# Mutations in a nanobody directed at a Hymenobacter DUF922 protein

The target was a DUF922 domain-containing protein from an unclassified Hymenobacter, possibly a single domain of it.

Target sequence: MAALTSANIDVQVGCKDFVFSSQVQAVFMPTESWVREATKASPELLRHEQLHFDITELYARRMRQKLSQTQFDCQHLQPKFQNLTKAMFSEWQREEARYDQATNHGLNKPQQQLWETQVQQKLAQLEQFALAQ

Starting nanobody, numbered sequentially along the chain: EVQLVESGGGLVQAGESLRLSCAASGSLSGLLLVGWYRQPPGKQREGVAAITRNGDLNYAESVKGRFAISKANAKNTVYLQMNSLRPEDTAVYYCKVDLALDAYWGQGTQVTVSS

A model of the two together, with the target as the first chain:
Amino acid sequence: MAALTSANIDVQVGCKDFVFSSQVQAVFMPTESWVREATKASPELLRHEQLHFDITELYARRMRQKLSQTQFDCQHLQPKFQNLTKAMFSEWQREEARYDQATNHGLNKPQQQLWETQVQQKLAQLEQFALAQ
Amino acid sequence: EVQLVESGGGLVQAGESLRLSCAASGSLSGLLLVGWYRQPPGKQREGVAAITRNGDLNYAESVKGRFAISKANAKNTVYLQMNSLRPEDTAVYYCKVDLALDAYWGQGTQVTVSS
Repeated sequence: MAALTSANIDVQVGCKDFVFSSQVQAVFMPTESWVREATKASPELLRHEQLHFDITELYARRMRQKLSQTQFDCQHLQPKFQNLTKAMFSEWQREEARYDQATNHGLNKPQQQLWETQVQQKLAQLEQFALAQ
Repeated sequence: EVQLVESGGGLVQAGESLRLSCAASGSLSGLLLVGWYRQPPGKQREGVAAITRNGDLNYAESVKGRFAISKANAKNTVYLQMNSLRPEDTAVYYCKVDLALDAYWGQGTQVTVSS
């Protein structure tokens, strides 16, 4: 199930009265094919896929943090904004690749557990950047 | 990749109106905002108007009350209505699409306002 992941990071901006704002969300947009395969998947595969979403949320929190620390001009948004988002998306994609490689797509159980623990610790470190319930 | 086609420029008299169009083709995944910019003769490019994906509107002070930006989502097209044109509005007008990871410019359309 090599291309099963349907998680992504959605970014929006607002510029009311020249006041910049942003919203960053981890989103899950599965295909019908993905849903059919997920209902048949082993618990191990489902755990592996859940962590892909957790990593996506982690990088959404990191992006929210970075955006909160950076000033933006609504009339001259780029290239400053795209430089930030390109860097964060690159870091996210590299981490996703490391995860799959280290866990052999979830088949390496010790590595899977290690990654689950580390990602949960990193999420906790960025709890203040979680979206309100 | 995104391709942008501007249209609607031309030569008009002061006080007249023009409507510019910017039609986008290709993927607009990650769209943040669409803007109009202009480059007057011998000057740097400057922002004119912008509309965000969620509909927030922005205008340069020099065009407020005379220009209006709008969008037709079904056509992937953004418009700039330019009323009460002045000779100082003479410029090449560009549309720009800002995506989360990229930005694209149109090739520009000339607007000339004679006194």

All structures and binding outcomes were predicted from models of the target–binder complex, not measured.

## 1. R53->P

The CDR2 mutation R53->P was predicted to weaken binding severely. Arginine had formed a salt bridge with target D10, hydrogen-bonded to the V11 backbone and rested against Q12. Proline lacks the charge and reach to engage this strand similarly, and the mutant could not be reliably positioned.

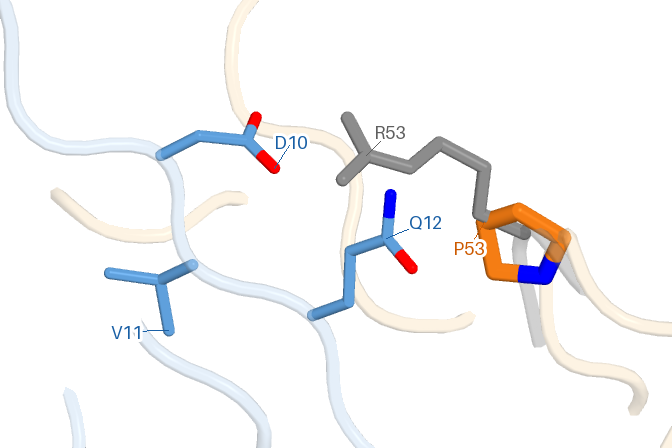
R53->P beside target D10, V11 and Q12, with the old side chain in gray, the new one in orange and target residues in blue. Dashes in these pictures mark polar contacts in a single prediction; the text counts only contacts that most of the models share.

## 2. A100->V

In CDR3, A100->V was predicted to strengthen binding. Valine preserved alanine's backbone hydrogen bond to target T85 and added packing against V11, T85 and F89, probably filling a small hydrophobic space between strand and helix. This mutant became the baseline.

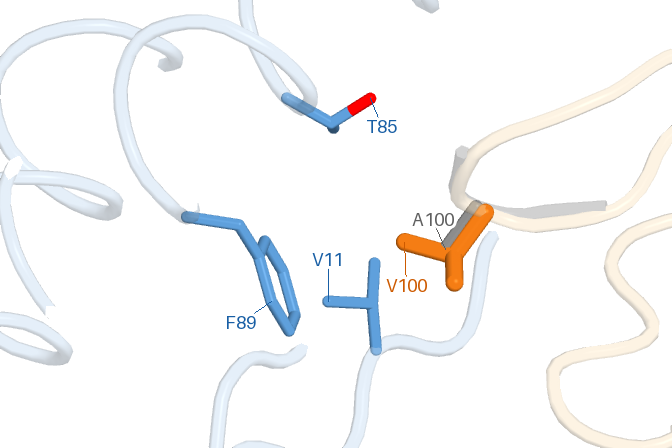
A100->V with target V11, T85 and F89.

## 3. D56->Q

D56->Q, in CDR2, was predicted to strengthen binding and was carried forward. Glutamine retained the hydrogen bond to the target's C15 backbone but lost aspartate's packing against G14 and C15. In CDR3, K96 gained contact with target Q78, while D98 left Q78 to touch L77 and hydrogen-bond to Q82. A neutral partner may suit the backbone better, although the contacts gave no clear explanation.

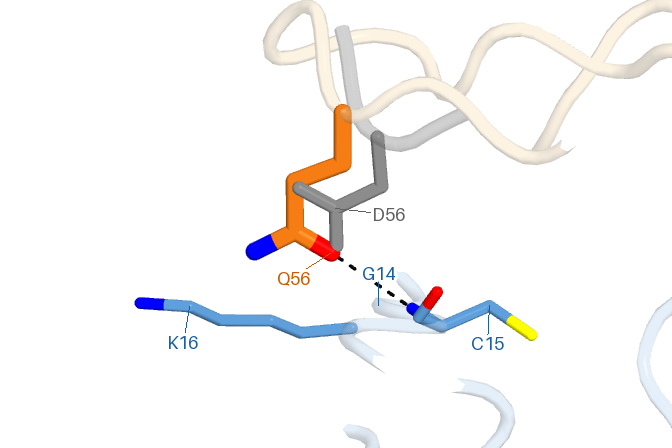
D56->Q with target G14, C15 and K16.

## 4. N54->S and D102->E

Together, N54->S in CDR2 and D102->E in CDR3 left predicted binding essentially unchanged. Serine, like asparagine, only grazed target Q12, and glutamate preserved aspartate's salt bridge with target K86. Neither mutation was retained.

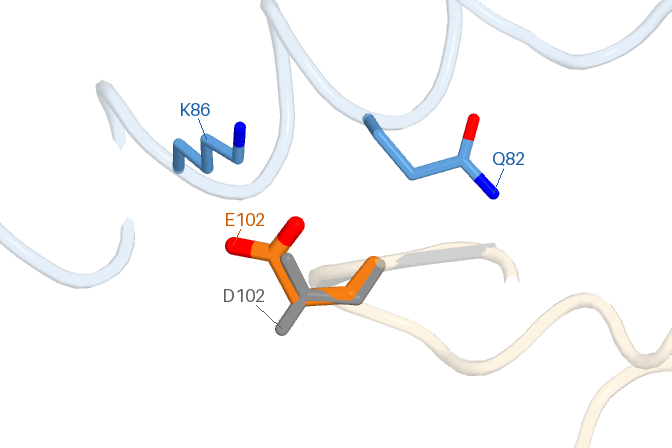
D102->E with target Q82 and K86.

## 5. R53->N

Predicted binding weakened sharply with R53->N, and no dependable complex emerged. Asparagine can donate hydrogen bonds, but it is short and neutral and could not replace the salt bridge to target D10. As with proline, losing a long, positive CDR2 side chain was the likely cause.

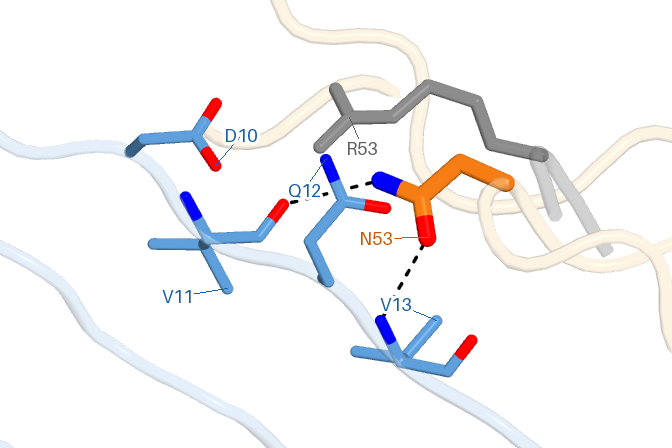
R53->N with target D10, V11, Q12 and V13.

## 6. T52->V and D102->G

Combining T52->V in CDR2 with D102->G in CDR3 had little effect on predicted binding, so the baseline stood. Valine kept threonine's contact with target V13 and also reached C15. Glycine gave up the K86 salt bridge but bonded through its backbone to target Q78, as did binder L99. Binder L32 shifted from V11 to Q12, R53 lost its V11 hydrogen bond, and K96 left Q78. These gains and losses may have cancelled.

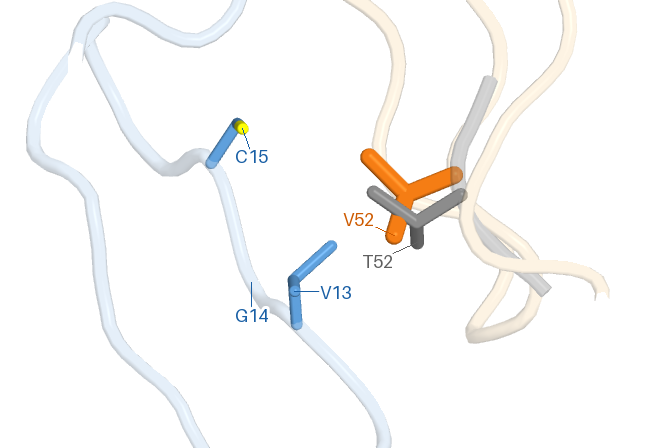
T52->V with target V13, G14 and C15.

## 7. V100->L

The CDR3 mutation V100->L was predicted to weaken binding greatly, leaving the nanobody's placement uncertain. Valine had fitted against target V11, T85 and F89. Since alanine was accommodated and valine preferred, the space probably could not accept leucine's additional length.

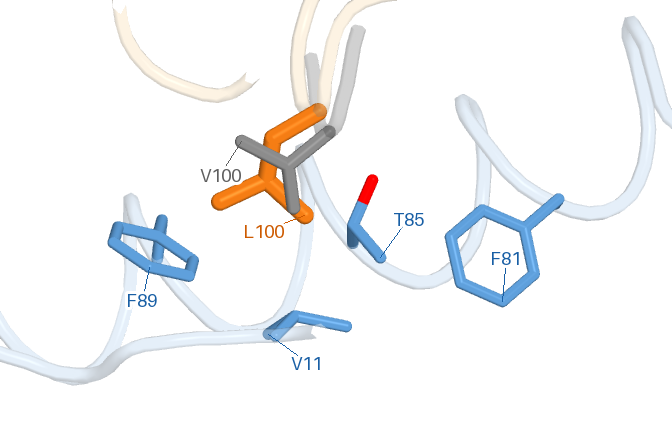
V100->L with target V11, F81, T85 and F89.

## 8. K96->Q and A103->Q

A large weakening of binding was predicted for K96->Q with A103->Q, and no reliable binding mode was found. Both original CDR3 residues had lain against target Q78. Removing lysine's charge or crowding alanine's position could have disturbed the loop, but the two effects were not separable.

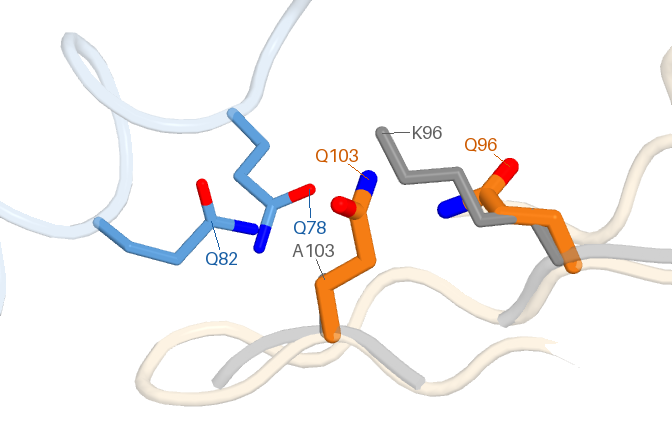
K96->Q and A103->Q near target Q78 and Q82, with the mutant superimposed on the baseline pose.

## 9. L99->H

L99->H, in CDR3, was predicted to weaken binding markedly. The backbone hydrogen bond to target Q82 survived, but binder V100 and L101 lost their packing against T85, and D102 lost its salt bridge with K86. The polar ring may have altered how the loop presented these neighbours to the helix.

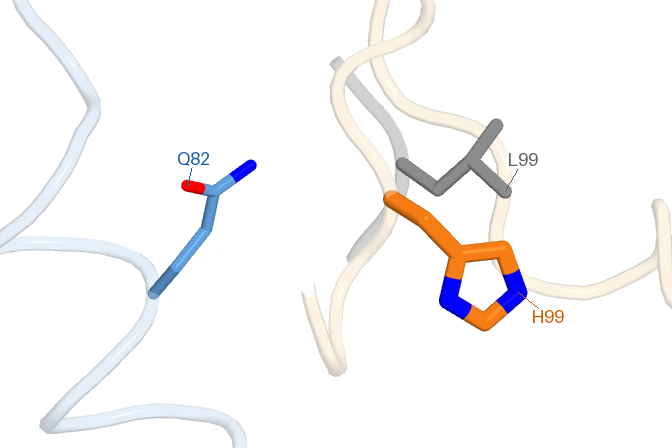
L99->H with target Q82.

## 10. D102->E

Alone, D102->E made no appreciable difference to predicted binding and was not kept. The longer CDR3 acid maintained the salt bridge with target K86, and binder framework residue Y37 gained contact with Q75. The flexible target lysine apparently accommodated either acid.

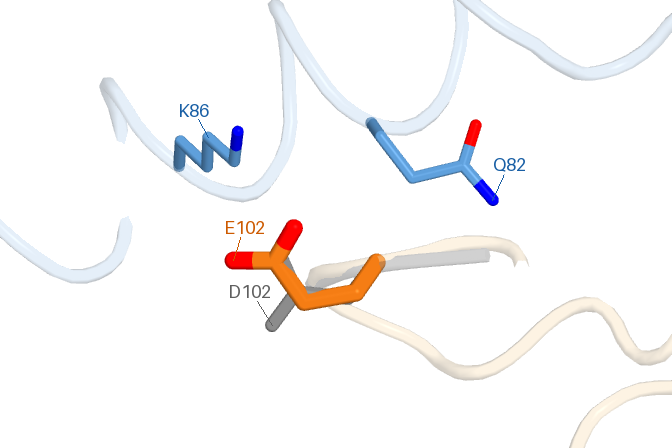
D102->E with target Q82 and K86.

## 11. R53->K and K96->E

The pair R53->K in CDR2 and K96->E in CDR3 was predicted to weaken binding drastically, and its docking was unresolved. Lysine preserved the charge facing target D10 but lacked arginine's broad hydrogen-bonding head, while glutamate reversed the charge beside target Q78. Either mutation, or both, could have been responsible.

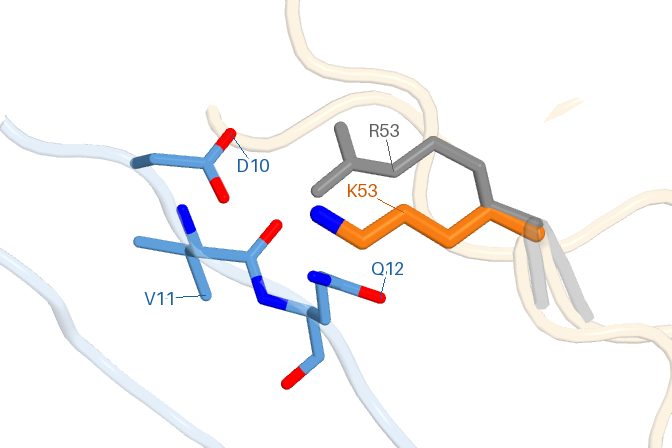
R53->K near target D10, V11 and Q12, with the mutant superimposed on the baseline pose.

## 12. L101->R

With L101->R in CDR3, predicted binding was far weaker and the complex could not be modelled reliably. Leucine had covered target T85, K86 and F89 on the helix. Arginine probably suited this site poorly because it brought a positive charge next to K86 and onto a largely nonpolar surface.

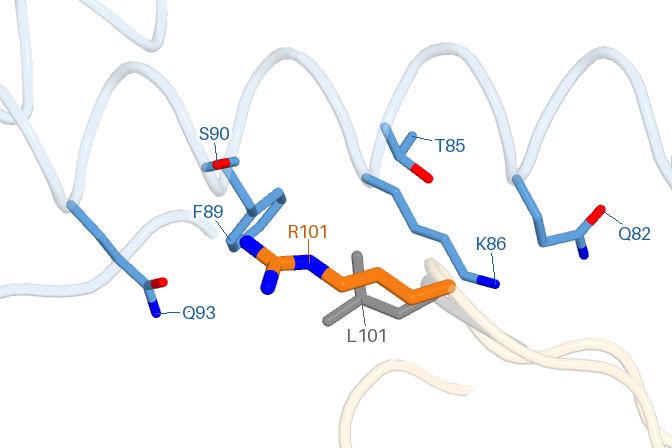
L101->R near target T85, K86 and F89, with the mutant superimposed on the baseline pose.

## 13. L99->M

Binding was predicted to remain about the same with L99->M, which was not adopted. The CDR3 backbone still hydrogen-bonded to target Q82. Methionine, nonpolar and similar in size to leucine, presumably supported the loop where histidine had not.

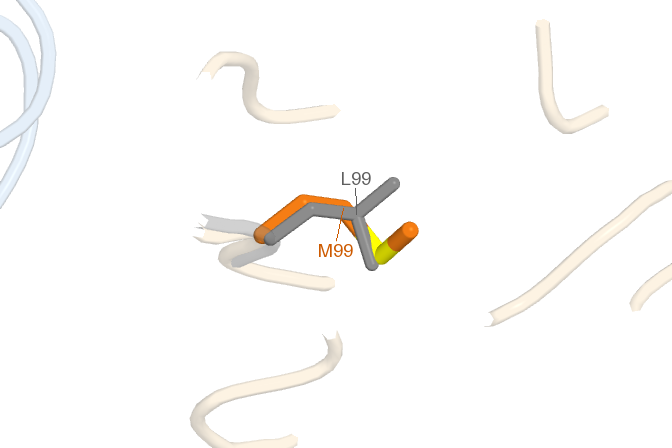
L99->M, with no target residue close enough to be drawn.

## 14. L99->N

L99->N was predicted to weaken binding substantially and yielded no trustworthy placement. Leucine had bonded to target Q82 only through its backbone, so direct contacts did not explain the loss. Together with histidine and methionine, this result suggested that a nonpolar side chain here helped shape CDR3.

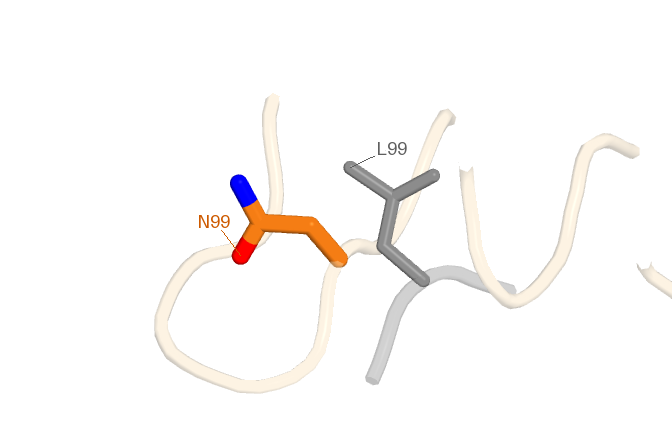
L99->N, with no target residue near enough to be shown.

## 15. N58->S

The CDR2 mutation N58->S was predicted to strengthen binding and entered the baseline. Asparagine had hydrogen-bonded to the target's C15 backbone and touched F18. Serine bonded to the backbones of C15, D17 and F18 and nestled against the latter two, suggesting that its small hydroxyl fitted this loop more closely. Binder T52 also gained contact with C15, while R53 lost its V11 hydrogen bond.

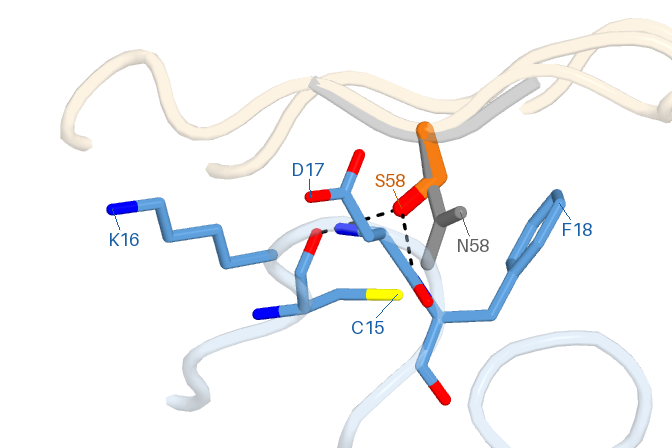
N58->S with target C15, K16, D17 and F18.

## 16. L101->F and D102->G

Stronger binding was predicted for the CDR3 pair L101->F and D102->G, and both were carried forward. Phenylalanine met the same target residues as leucine, T85, K86 and F89, perhaps covering them more fully. Glycine exchanged the K86 salt bridge for backbone hydrogen bonds to target Q78 and Q82. Binder D98 and L99 switched their hydrogen bonds from Q82 to Q78, and Q56 lost one to the K16 backbone. Neither mutation was tested alone, so the gain could only be assigned to the pair.

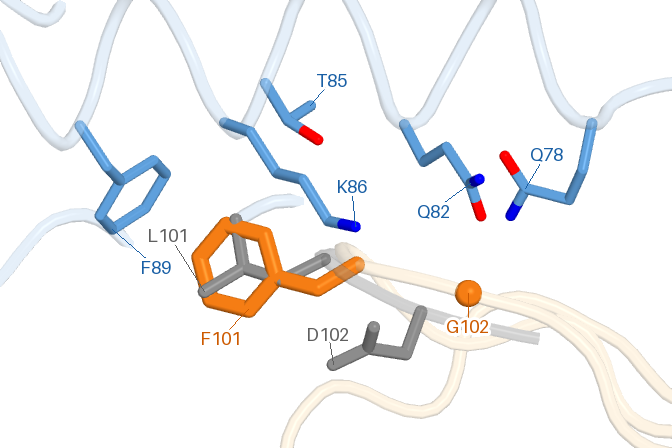
L101->F and D102->G with target Q78, Q82, T85, K86 and F89.

## 17. S58->L

S58->L, in CDR2, was predicted to weaken binding heavily, with no well-defined complex. Leucine has no hydroxyl to bond with the backbones of target C15, D17 and F18, and it was probably too bulky for a site that favored serine over asparagine.

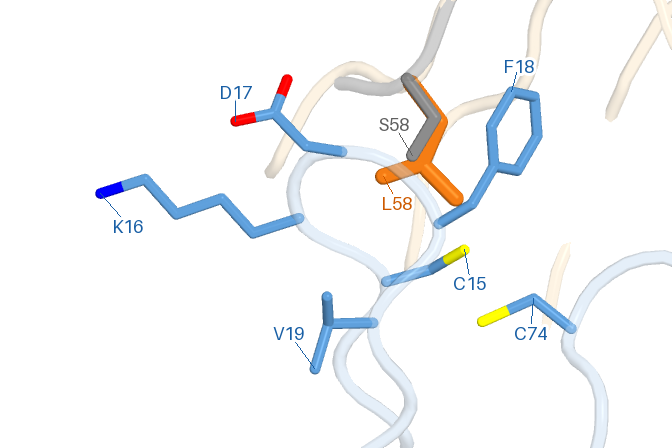
S58->L near target C15, D17 and F18, with the mutant superimposed on the baseline pose.

## 18. L32->Y

In CDR1, L32->Y was predicted to weaken binding considerably, and the nanobody's orientation became uncertain. Leucine had sat against target V11, Q12, V13 and F81, between strand and helix. Tyrosine's rigid ring and polar tip probably did not fit this mostly hydrophobic recess.

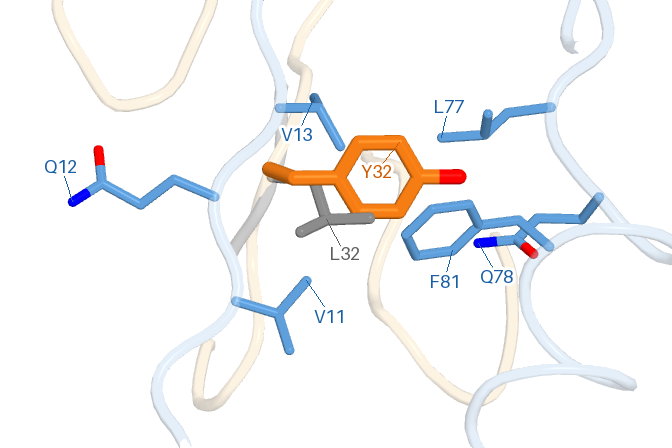
L32->Y near target V11, Q12, V13 and F81, with the mutant superimposed on the baseline pose.

## The final design and the target's preferences

Mutant 16 was the best overall, combining D56->Q, N58->S, A100->V, L101->F and D102->G. It was predicted to bind far more strongly than the starting nanobody, with a confidently modelled interface.

Final sequence: EVQLVESGGGLVQAGESLRLSCAASGSLSGLLLVGWYRQPPGKQREGVAAITRNGQLSYAESVKGRFAISKANAKNTVYLQMNSLRPEDTAVYYCKVDLVFGAYWGQGTQVTVSS

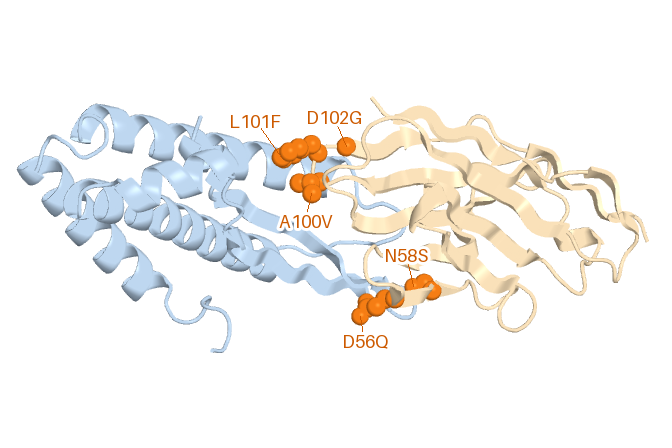
The final complex, with the target in pale blue, the binder in pale orange and side chains that differ from the start as orange spheres.

Along the target's strand and following loop, the predictions favored arginine at binder position 53 opposite D10, glutamine at 56 beside the C15 backbone, and a small hydroxyl at 58 against C15, D17 and F18. Toward the helix, they favored leucine at binder position 32 against V11, V13 and F81, compact valine at 100 against T85, and a large hydrophobic residue at 101 over T85, K86 and F89. Leucine or methionine suited 99, and the K86 salt bridge appeared dispensable when glycine at 102 offered backbone hydrogen bonds instead.

The predictions argued against short, neutral residues at binder position 53, oversized ones at 32, 58 and 100, polar ones at 99 and a positive charge at 101. They also supported caution with binder K96 and A103 near target Q78, although neither was mutated alone.